# Reading a nanobody interface on a polymerase subunit

The target is the DNA polymerase III delta subunit C-terminal domain-containing protein from Vibrio ishigakensis.

Target sequence, possibly a single domain: MLDELSSWLDKQGEGNMPELYKVLSAGAPLQLLEFGKKNDAFEQSLAAIEQFLQADFAHPNDFTSVVLKGDTISLLSAISISLLELQKSYFAPTQSVESHQTLRSLKSKLDYQQAFDMTQRLNQLVEQLTTHTGLNQELLISQWLIESKC

Starting nanobody, numbered sequentially along the chain: QVQLVESGGGLVQTGDSLRLSCAASGRTISDYNMGWFRQAPGKERELVAAINGRSGSTYYADFAKGRFTISRDNAKNMLYLRMSSLKPEDTAVYYCAAGLLLDDIQKESFYLYWGQGTQVTVSS

Modelled complex:
């Protein structure tokens, strides 16, 4: 039951599970719990992207530090899904974006084409990192972020 | 890359004052939420005070209000904690930390970079 899930999430210290996290978990309750407990690296990664896109802040190392210390593939995949939600928000109200402060800020800084290009290149990066070994992950992840300003 | 080095800790008596300093390098502290945390033996680390790098807005834990003051010198890239009316309960290792500019300034997990800590011991 949704009410029982919300009550259980309250016991875990997550009083209101964000709509974005429900999307990221694809409706799987065990994945939702795990993501709720490990959301700090995800929120840090989105914030680092947003701050990097500001002209006053050019610190790609904050982003790569967060992503490389955490579960890199899981974090990059979650970011890709978040960017897909951002893409949807240019065409229709999207609650996962409207209720998330960092995604709202990203929406104001990116247009649809930029969000699409970021997503496509991120998906290619994730595929590359999952199908090959011995890659310089820090360089490739930094490249993706730097190219997002183009 | 962001390095944080605390100093100014030591042994003091109940009622004394002490100023902790944190020298930051590699990044400008105004780009971060900057915080002081402390950890007493056998206890979880807790936020003492924090300052938003962009706005300069401050936050204090209840035990610190009226006794402790967080401040910074952006030109020197220094963070400070002035502690007055010290009590034995203030005995802890004090850490300087830098986090991304997120709304929840008191959430420890949002702090990316940490100093080694400086010991403060308050005797009765």
């Amino acid at each position: 039951m949704l009410d029982e899930l919300s009550s259980w999430l309250d016991k875990q210290g997550e009083g209101n599970m964000p709509e974005l996290y429900k999307v990221l978990s694809a409706g799987a309750p065990l994945q939702l719990l795990e993501f709720g407990k490990k959301n700090d690296a995800f929120e840090q990664s989105l914030a680092a992207i947003e701050q990097f896109l500001q002209a006053d802040f050019a610190h790609p190392n904050d982003f790569t530090s967060v992503v490389l210390k955490g579960d890199t593939i899981s974090l990059l995949s979650a970011i890709s899904i978040s960017l897909l939600e951002l893409q949807k928000s240019y065409f229709a109200p999207t609650q996962s974006v409207e209720s998330h402060q960092t995604l709202r800020s990203l929406k104001s800084k990116l247009d649809y084409q930029q969000a699409f290009d970021m997503t496509q290149r991120l998906n290619q990066l994730v595929e590359q990192l999952t199908t090959h070994t011995g890659l310089n992950q820090e360089l490739l992840i930094s490249q993706w972020l730097i190219e997002s300003k183009c | 890359q962001v390095q944080l080095v605390e100093s100014g800790g030591g042994l003091v008596q109940t009622g004394d004052s002490l100023r902790l300093s944190c020298a930051a390098s590699g990044r400008t502290i105004s780009d971060y939420n900057m915080g002081w945390f402390r950890q007493a033996p056998g206890k979880e680390r807790e936020l003492v005070a924090a300052i938003n790098g962009r706005s300069g807005s401050t936050y204090y834990a209840d035990f610190a209000k009226g006794r402790f003051t967080i401040s910074r010198d952006n030109a020197k890239n220094m963070l400070y904690l002035r502690m007055s009316s010290l009590k034995p309960e203030d005995t802890a290792v004090y850490y300087c930390a830098a986090g991304l500019l997120l709304d929840d300034i008191q959430k420890e997990s949002f702090y990316l970079y940490w100093g080694q800590g400086t010991q403060v011991t308050v005797s009765s």

All structures and effects on binding here are computed, and none has been tested by experiment.

## The CDR loops and the target's D40–D62 stretch

What does R54L+L101F do to the starting nanobody, our first reference? Predicted binding is greatly reduced. Originally, R54 in CDR2 rests against target F57, and the backbone of L101 in CDR3 hydrogen-bonds to target Q51. The variant has no reliable modeled placement, so we cannot separate the loss of arginine from the added bulk of phenylalanine.

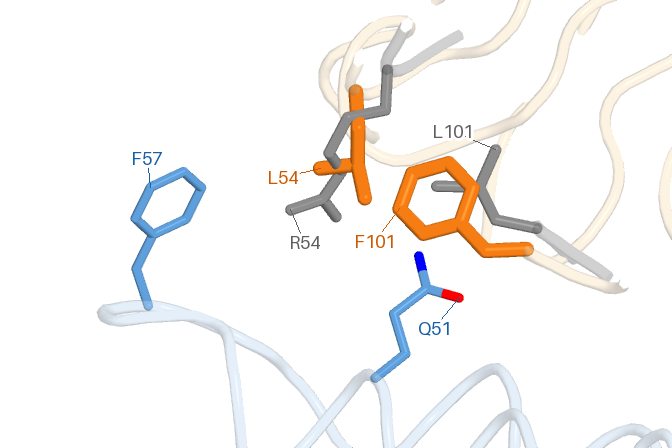
R54L+L101F near target Q51 and F57, with old side chains gray, new ones orange and target residues blue. The close-ups each come from a single predicted structure, whose polar contacts are dashed; the text follows the consensus of the predictions, so the two can differ.

How about F110S on its own? The nanobody is less likely to bind, by the model. The ring of F110 in CDR3 lies against target D40, and with serine the docking becomes uncertain. A small polar side chain probably cannot supply the same packing surface.

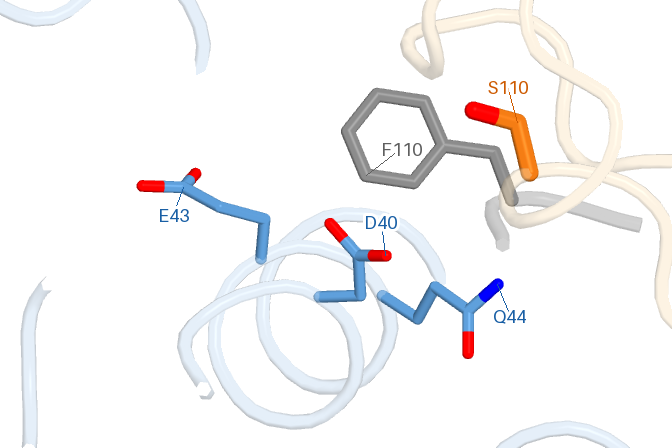
F110S beside target D40, E43 and Q44.

Where does I29F+S109T lead? It comes out far ahead in the prediction and becomes the reference. In CDR3, T109 keeps serine's packing with target D40 and its backbone hydrogen bond to target Q44, but loses the hydrogen bond to D40. Position 29 in CDR1 has no lasting target contact before or after. Phenylalanine might brace that loop from within, but the contacts do not explain the gain.

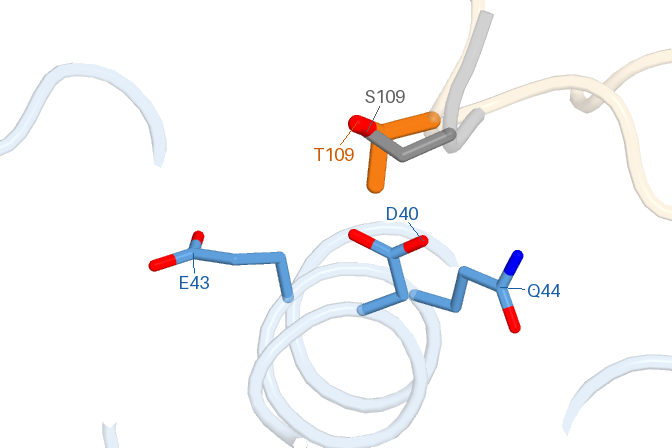
S109T near target D40, E43 and Q44, with the old binder laid onto the new pose.

With those edits in place, what follows from R54A+Y113D? The pair is computed to be strongly unfavorable, and its placement is unreliable. R54 has no steady target partner in this reference, whereas Y113 in CDR3 both leans on and hydrogen-bonds to target D62. Putting a short, negative side chain opposite that carboxylate is the likelier problem, though this round does not isolate it.

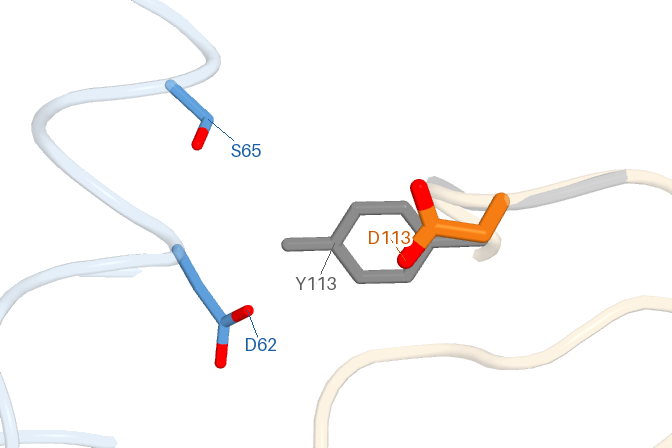
Y113D near target D62 and S65, with the variant laid onto the earlier pose.

Does Y32H+T109S shift the balance? Predicted binding is essentially unchanged, and the reference stays. Histidine at CDR1 position 32 preserves tyrosine's hydrogen bond to target D62. S109 loses the packing with target D40 but keeps the backbone bond to target Q44, while binder L101 gains a backbone bond to target Q51. These changes may offset one another.

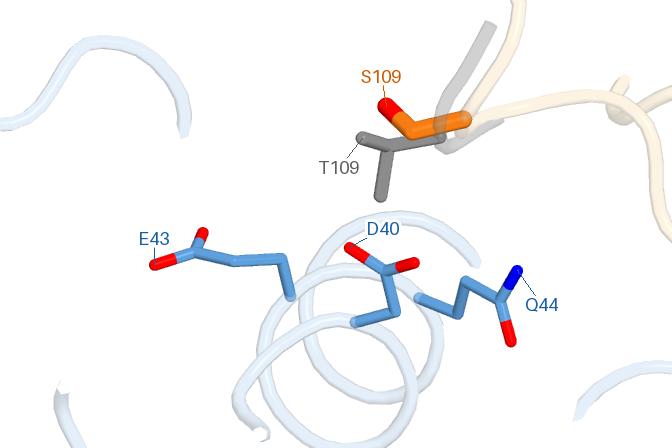
T109S alongside target D40, E43 and Q44.

## The CDR3 leucines and their neighbors

What would you expect from L100V+D104T? It is predicted to destabilize the complex severely, leaving no dependable pose. L100 nestles among target A47, A48, Q51 and D62, while binder D104 only grazes target Q101. The alanines offer a small nonpolar patch that the shorter valine may fail to reach, although D104T could also contribute.

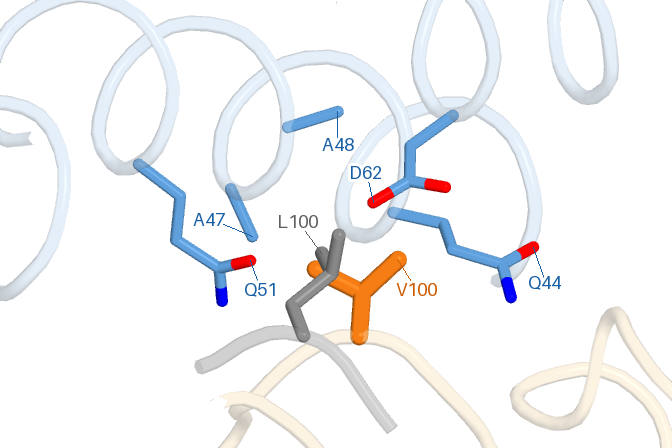
L100V among target Q44, A47, A48, Q51 and D62.

And R27P+F110H? This pair falls far behind in the prediction, with uncertain docking. In the current reference, R27 in CDR1 forms a salt bridge with target D62, and F110 sits against target A47. Proline removes the charge and constrains the backbone, while histidine brings polarity to a methyl group. Either could be costly.

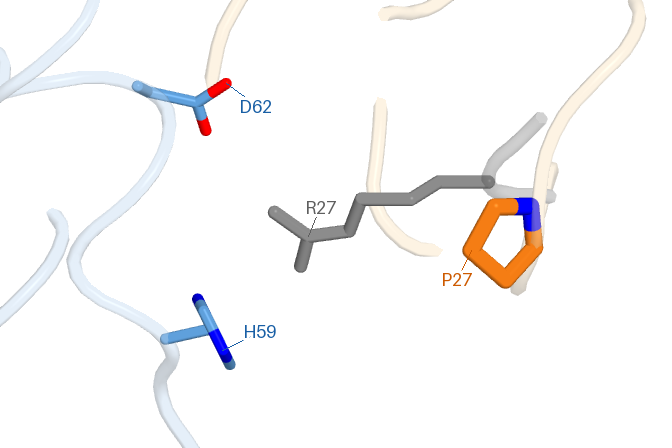
R27P near target H59 and D62, with the variant superimposed on the earlier pose.

How does Y32F+L112S fare? By the model, it is much less likely to bind, and no convincing arrangement emerges. Phenylalanine lacks the hydroxyl that lets Y32 hydrogen-bond to target D62. Serine lacks the hydrocarbon bulk that L112 lays across target Q44, D62 and V66. Both losses are plausible causes.

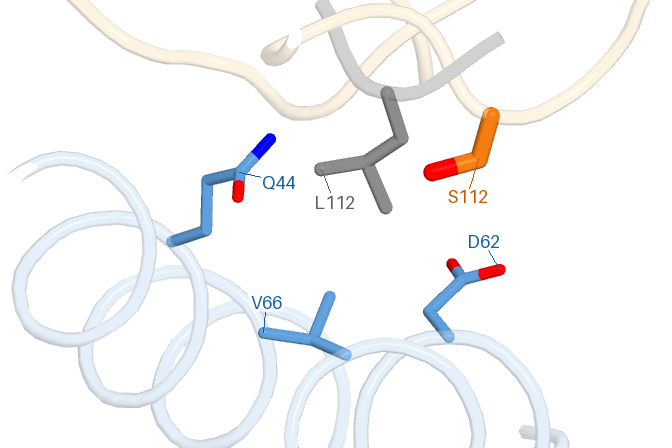
L112S facing target Q44, D62 and V66.

What happens with the single edit L102F? Predicted binding drops sharply. L102 fits against target A47, E50 and Q51 on a helix, and the variant cannot be placed with confidence. Since both side chains are hydrophobic, the difference probably lies in size and shape.

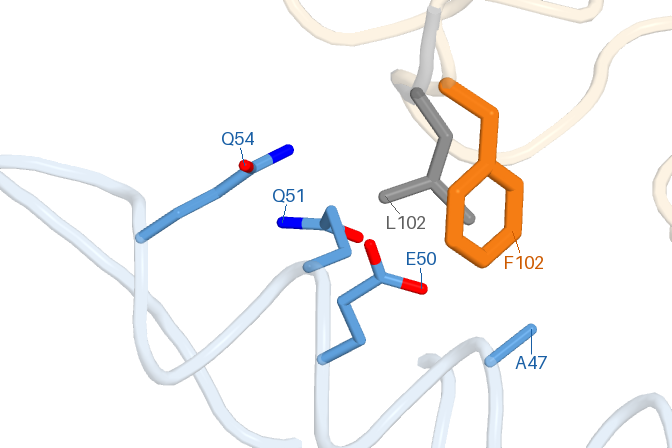
L102F near target A47, E50, Q51 and Q54, with the variant overlaid on the earlier pose.

## CDR3 near target Q44 and the residues around target D62

What comes of D103P+T109S? It is computed to be highly unfavorable, with no trustworthy pose. Binder D103 has no persistent target contact, while T109 touches target D40 and bonds through its backbone to target Q44. Serine at 109 is tolerated alongside Y32H, so suspicion falls on proline restricting the shape of CDR3.

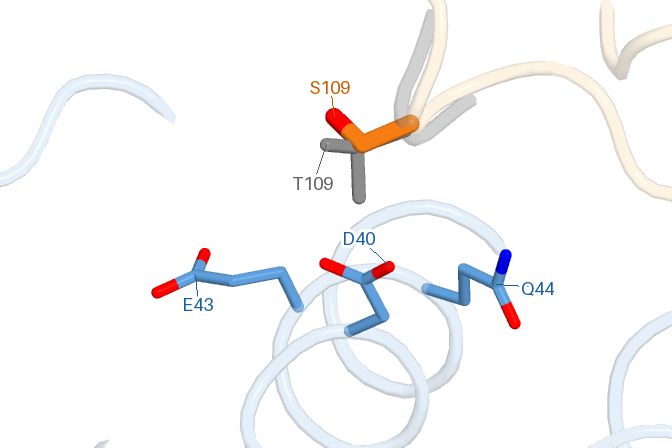
T109S near target D40, E43 and Q44, with the variant placed on the earlier pose.

Suppose the pair is T109S+F110L instead? Predicted binding is improved, and this becomes the reference. S109 keeps the backbone bond to target Q44 but no longer rests on D40, and L110 only brushes target A47, where phenylalanine packs.

Elsewhere, binder Y32 gains packing with target D62, binder L101 gains a backbone bond to target Q51, and binder R27 loses its salt bridge. Lighter side chains may let the interface resettle, but neither edit can take the credit alone.

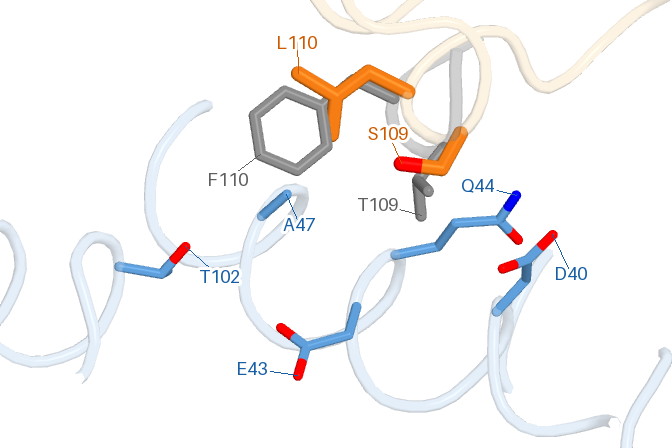
T109S+F110L with target D40, E43, Q44, A47 and T102.

What does Y32H do by itself on this background? It is predicted to stabilize the complex and is carried into the reference. H32 keeps the hydrogen bond to target D62 without tyrosine's packing there, and binder R27 stops touching target H59. A compact donor may suit the carboxylate, but these lost contacts do not account for the improvement.

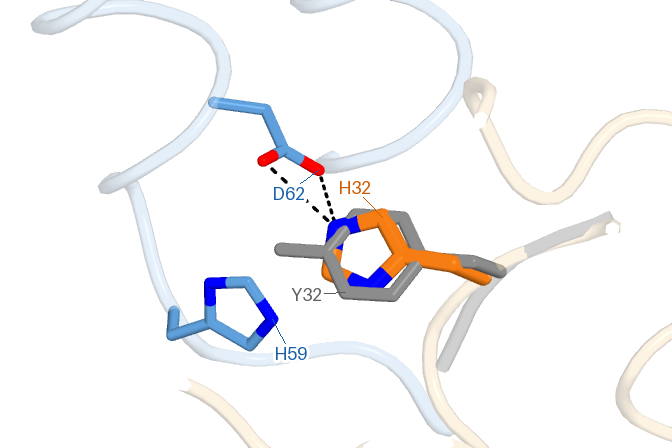
Y32H beside target H59 and D62.

How does the model judge K107L+Y113Q? It finds the nanobody far less likely to bind and cannot position it reliably. K107 in CDR3 has no regular target partner here, whereas Y113 still packs against and bonds to target D62. Glutamine can donate a hydrogen bond too, so the ring's reach and flat surface may be what is missing, though K107L is not ruled out.

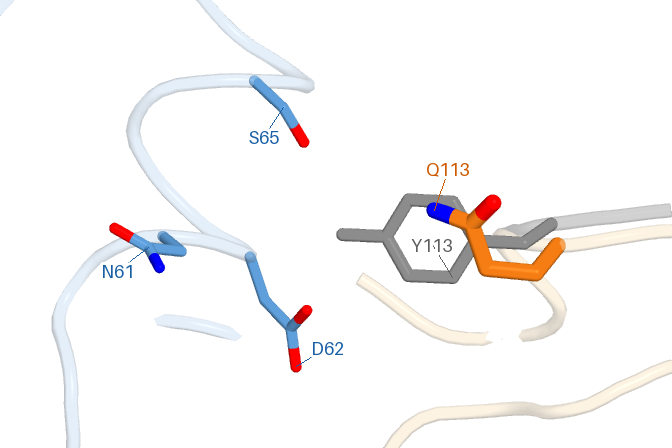
Y113Q near target N61, D62 and S65.

## The interface rim and the CDR3 loop

Does Q106L make a difference? It comes out about level in the prediction and is not kept. Neither glutamine nor leucine at this CDR3 position holds a contact with the target, so the added hydrophobic surface presumably has nothing there to cover.

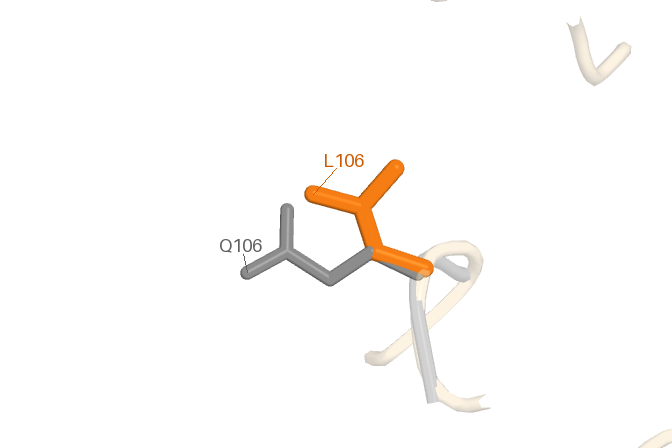
Q106L, with no target residue close enough to draw.

What about R27S+Y113N? Predicted binding is reduced. R27 now rests on target N61 and Y113 engages target D62, but neither replacement maintains a target contact. Binder D31 also loses its hydrogen bond to target H59. The shorter side chains probably fall short of their partners, although their separate effects are unknown.

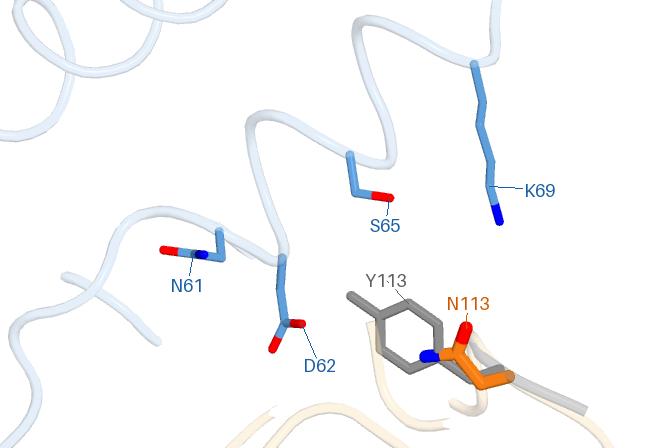
Y113N with target N61, D62, S65 and K69.

Does the negative charge of S55D matter in CDR2? The edit is computed to be roughly neutral, so the reference keeps serine. Neither residue engages the target consistently, and the charge is probably too remote to matter.

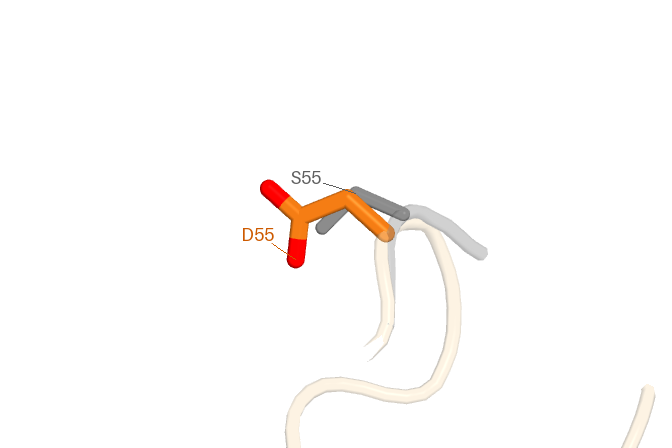
S55D, with no target residue within drawing range.

What follows from G99S in CDR3? It is predicted to destabilize the complex greatly, and the pose becomes uncertain. G99 makes no sustained target contact, so direct contacts offer no explanation. Glycine may allow a backbone angle or a tight fit that positions the neighboring binder leucines.

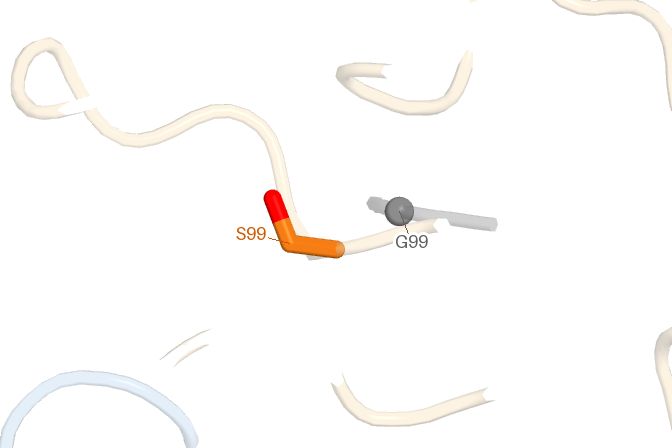
G99S, with no target residue near enough to show.

How does L102F behave in the reference carrying H32, S109 and L110? It again comes out far behind in the prediction. This time phenylalanine touches the same target residues as leucine: A47, E50 and Q51. Binder R27 gains packing with target H59, but binder D31 loses its hydrogen bond there, and binder L101 loses packing with target Q51. The larger ring may disturb the wider fit even while keeping its own partners.

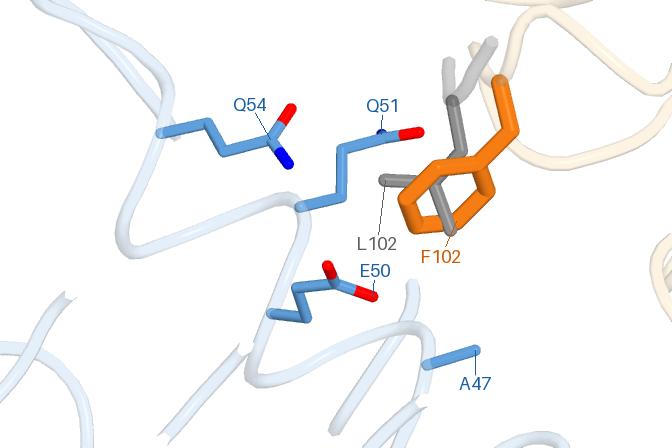
L102F against target A47, E50, Q51 and Q54.

## The whole interface

The best design overall carries I29F+Y32H+F110L, with position 109 back to serine. It comes out far ahead of the start in the prediction, and its interface is modeled with confidence.

Final nanobody: QVQLVESGGGLVQTGDSLRLSCAASGRTFSDHNMGWFRQAPGKERELVAAINGRSGSTYYADFAKGRFTISRDNAKNMLYLRMSSLKPEDTAVYYCAAGLLLDDIQKESLYLYWGQGTQVTVSS

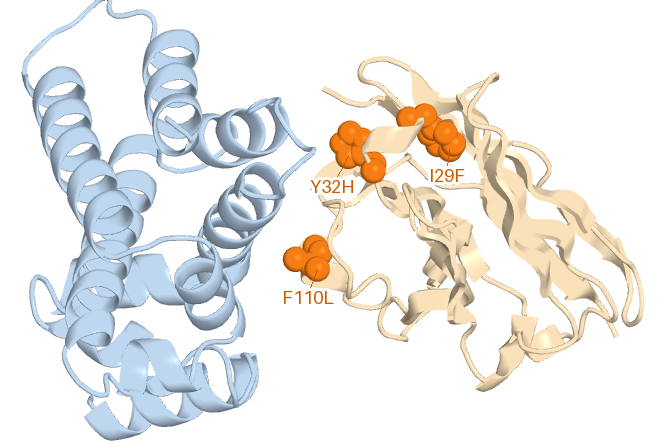
The final complex, with the target pale blue, the binder pale orange and side chains that differ from the start as orange spheres.

So what does this target want? The predictions favor CDR3 leucines against its helices: binder L100 and L102 around target A47 and Q51, and L112 across target Q44, D62 and V66. Binder L101 lies against target Q51 and F57. Backbone hydrogen bonds run from L101 to target Q51 and Q54, and from S109 to target Q44.

Around target D62, the predictions favor rings that can donate hydrogen bonds, with histidine at binder position 32 and tyrosine at 113. Nearby, binder D31 meets target F57 and H59, and R27 touches target N61. The favored design also has F29 and L110, though each arrives with another edit.

The predictions argue against phenylalanine at binder position 102 and serine at 99 or 110. With less certainty, because the edits come in pairs, they also disfavor replacing Y113, shortening L100 or L112, and placing proline at 27 or 103.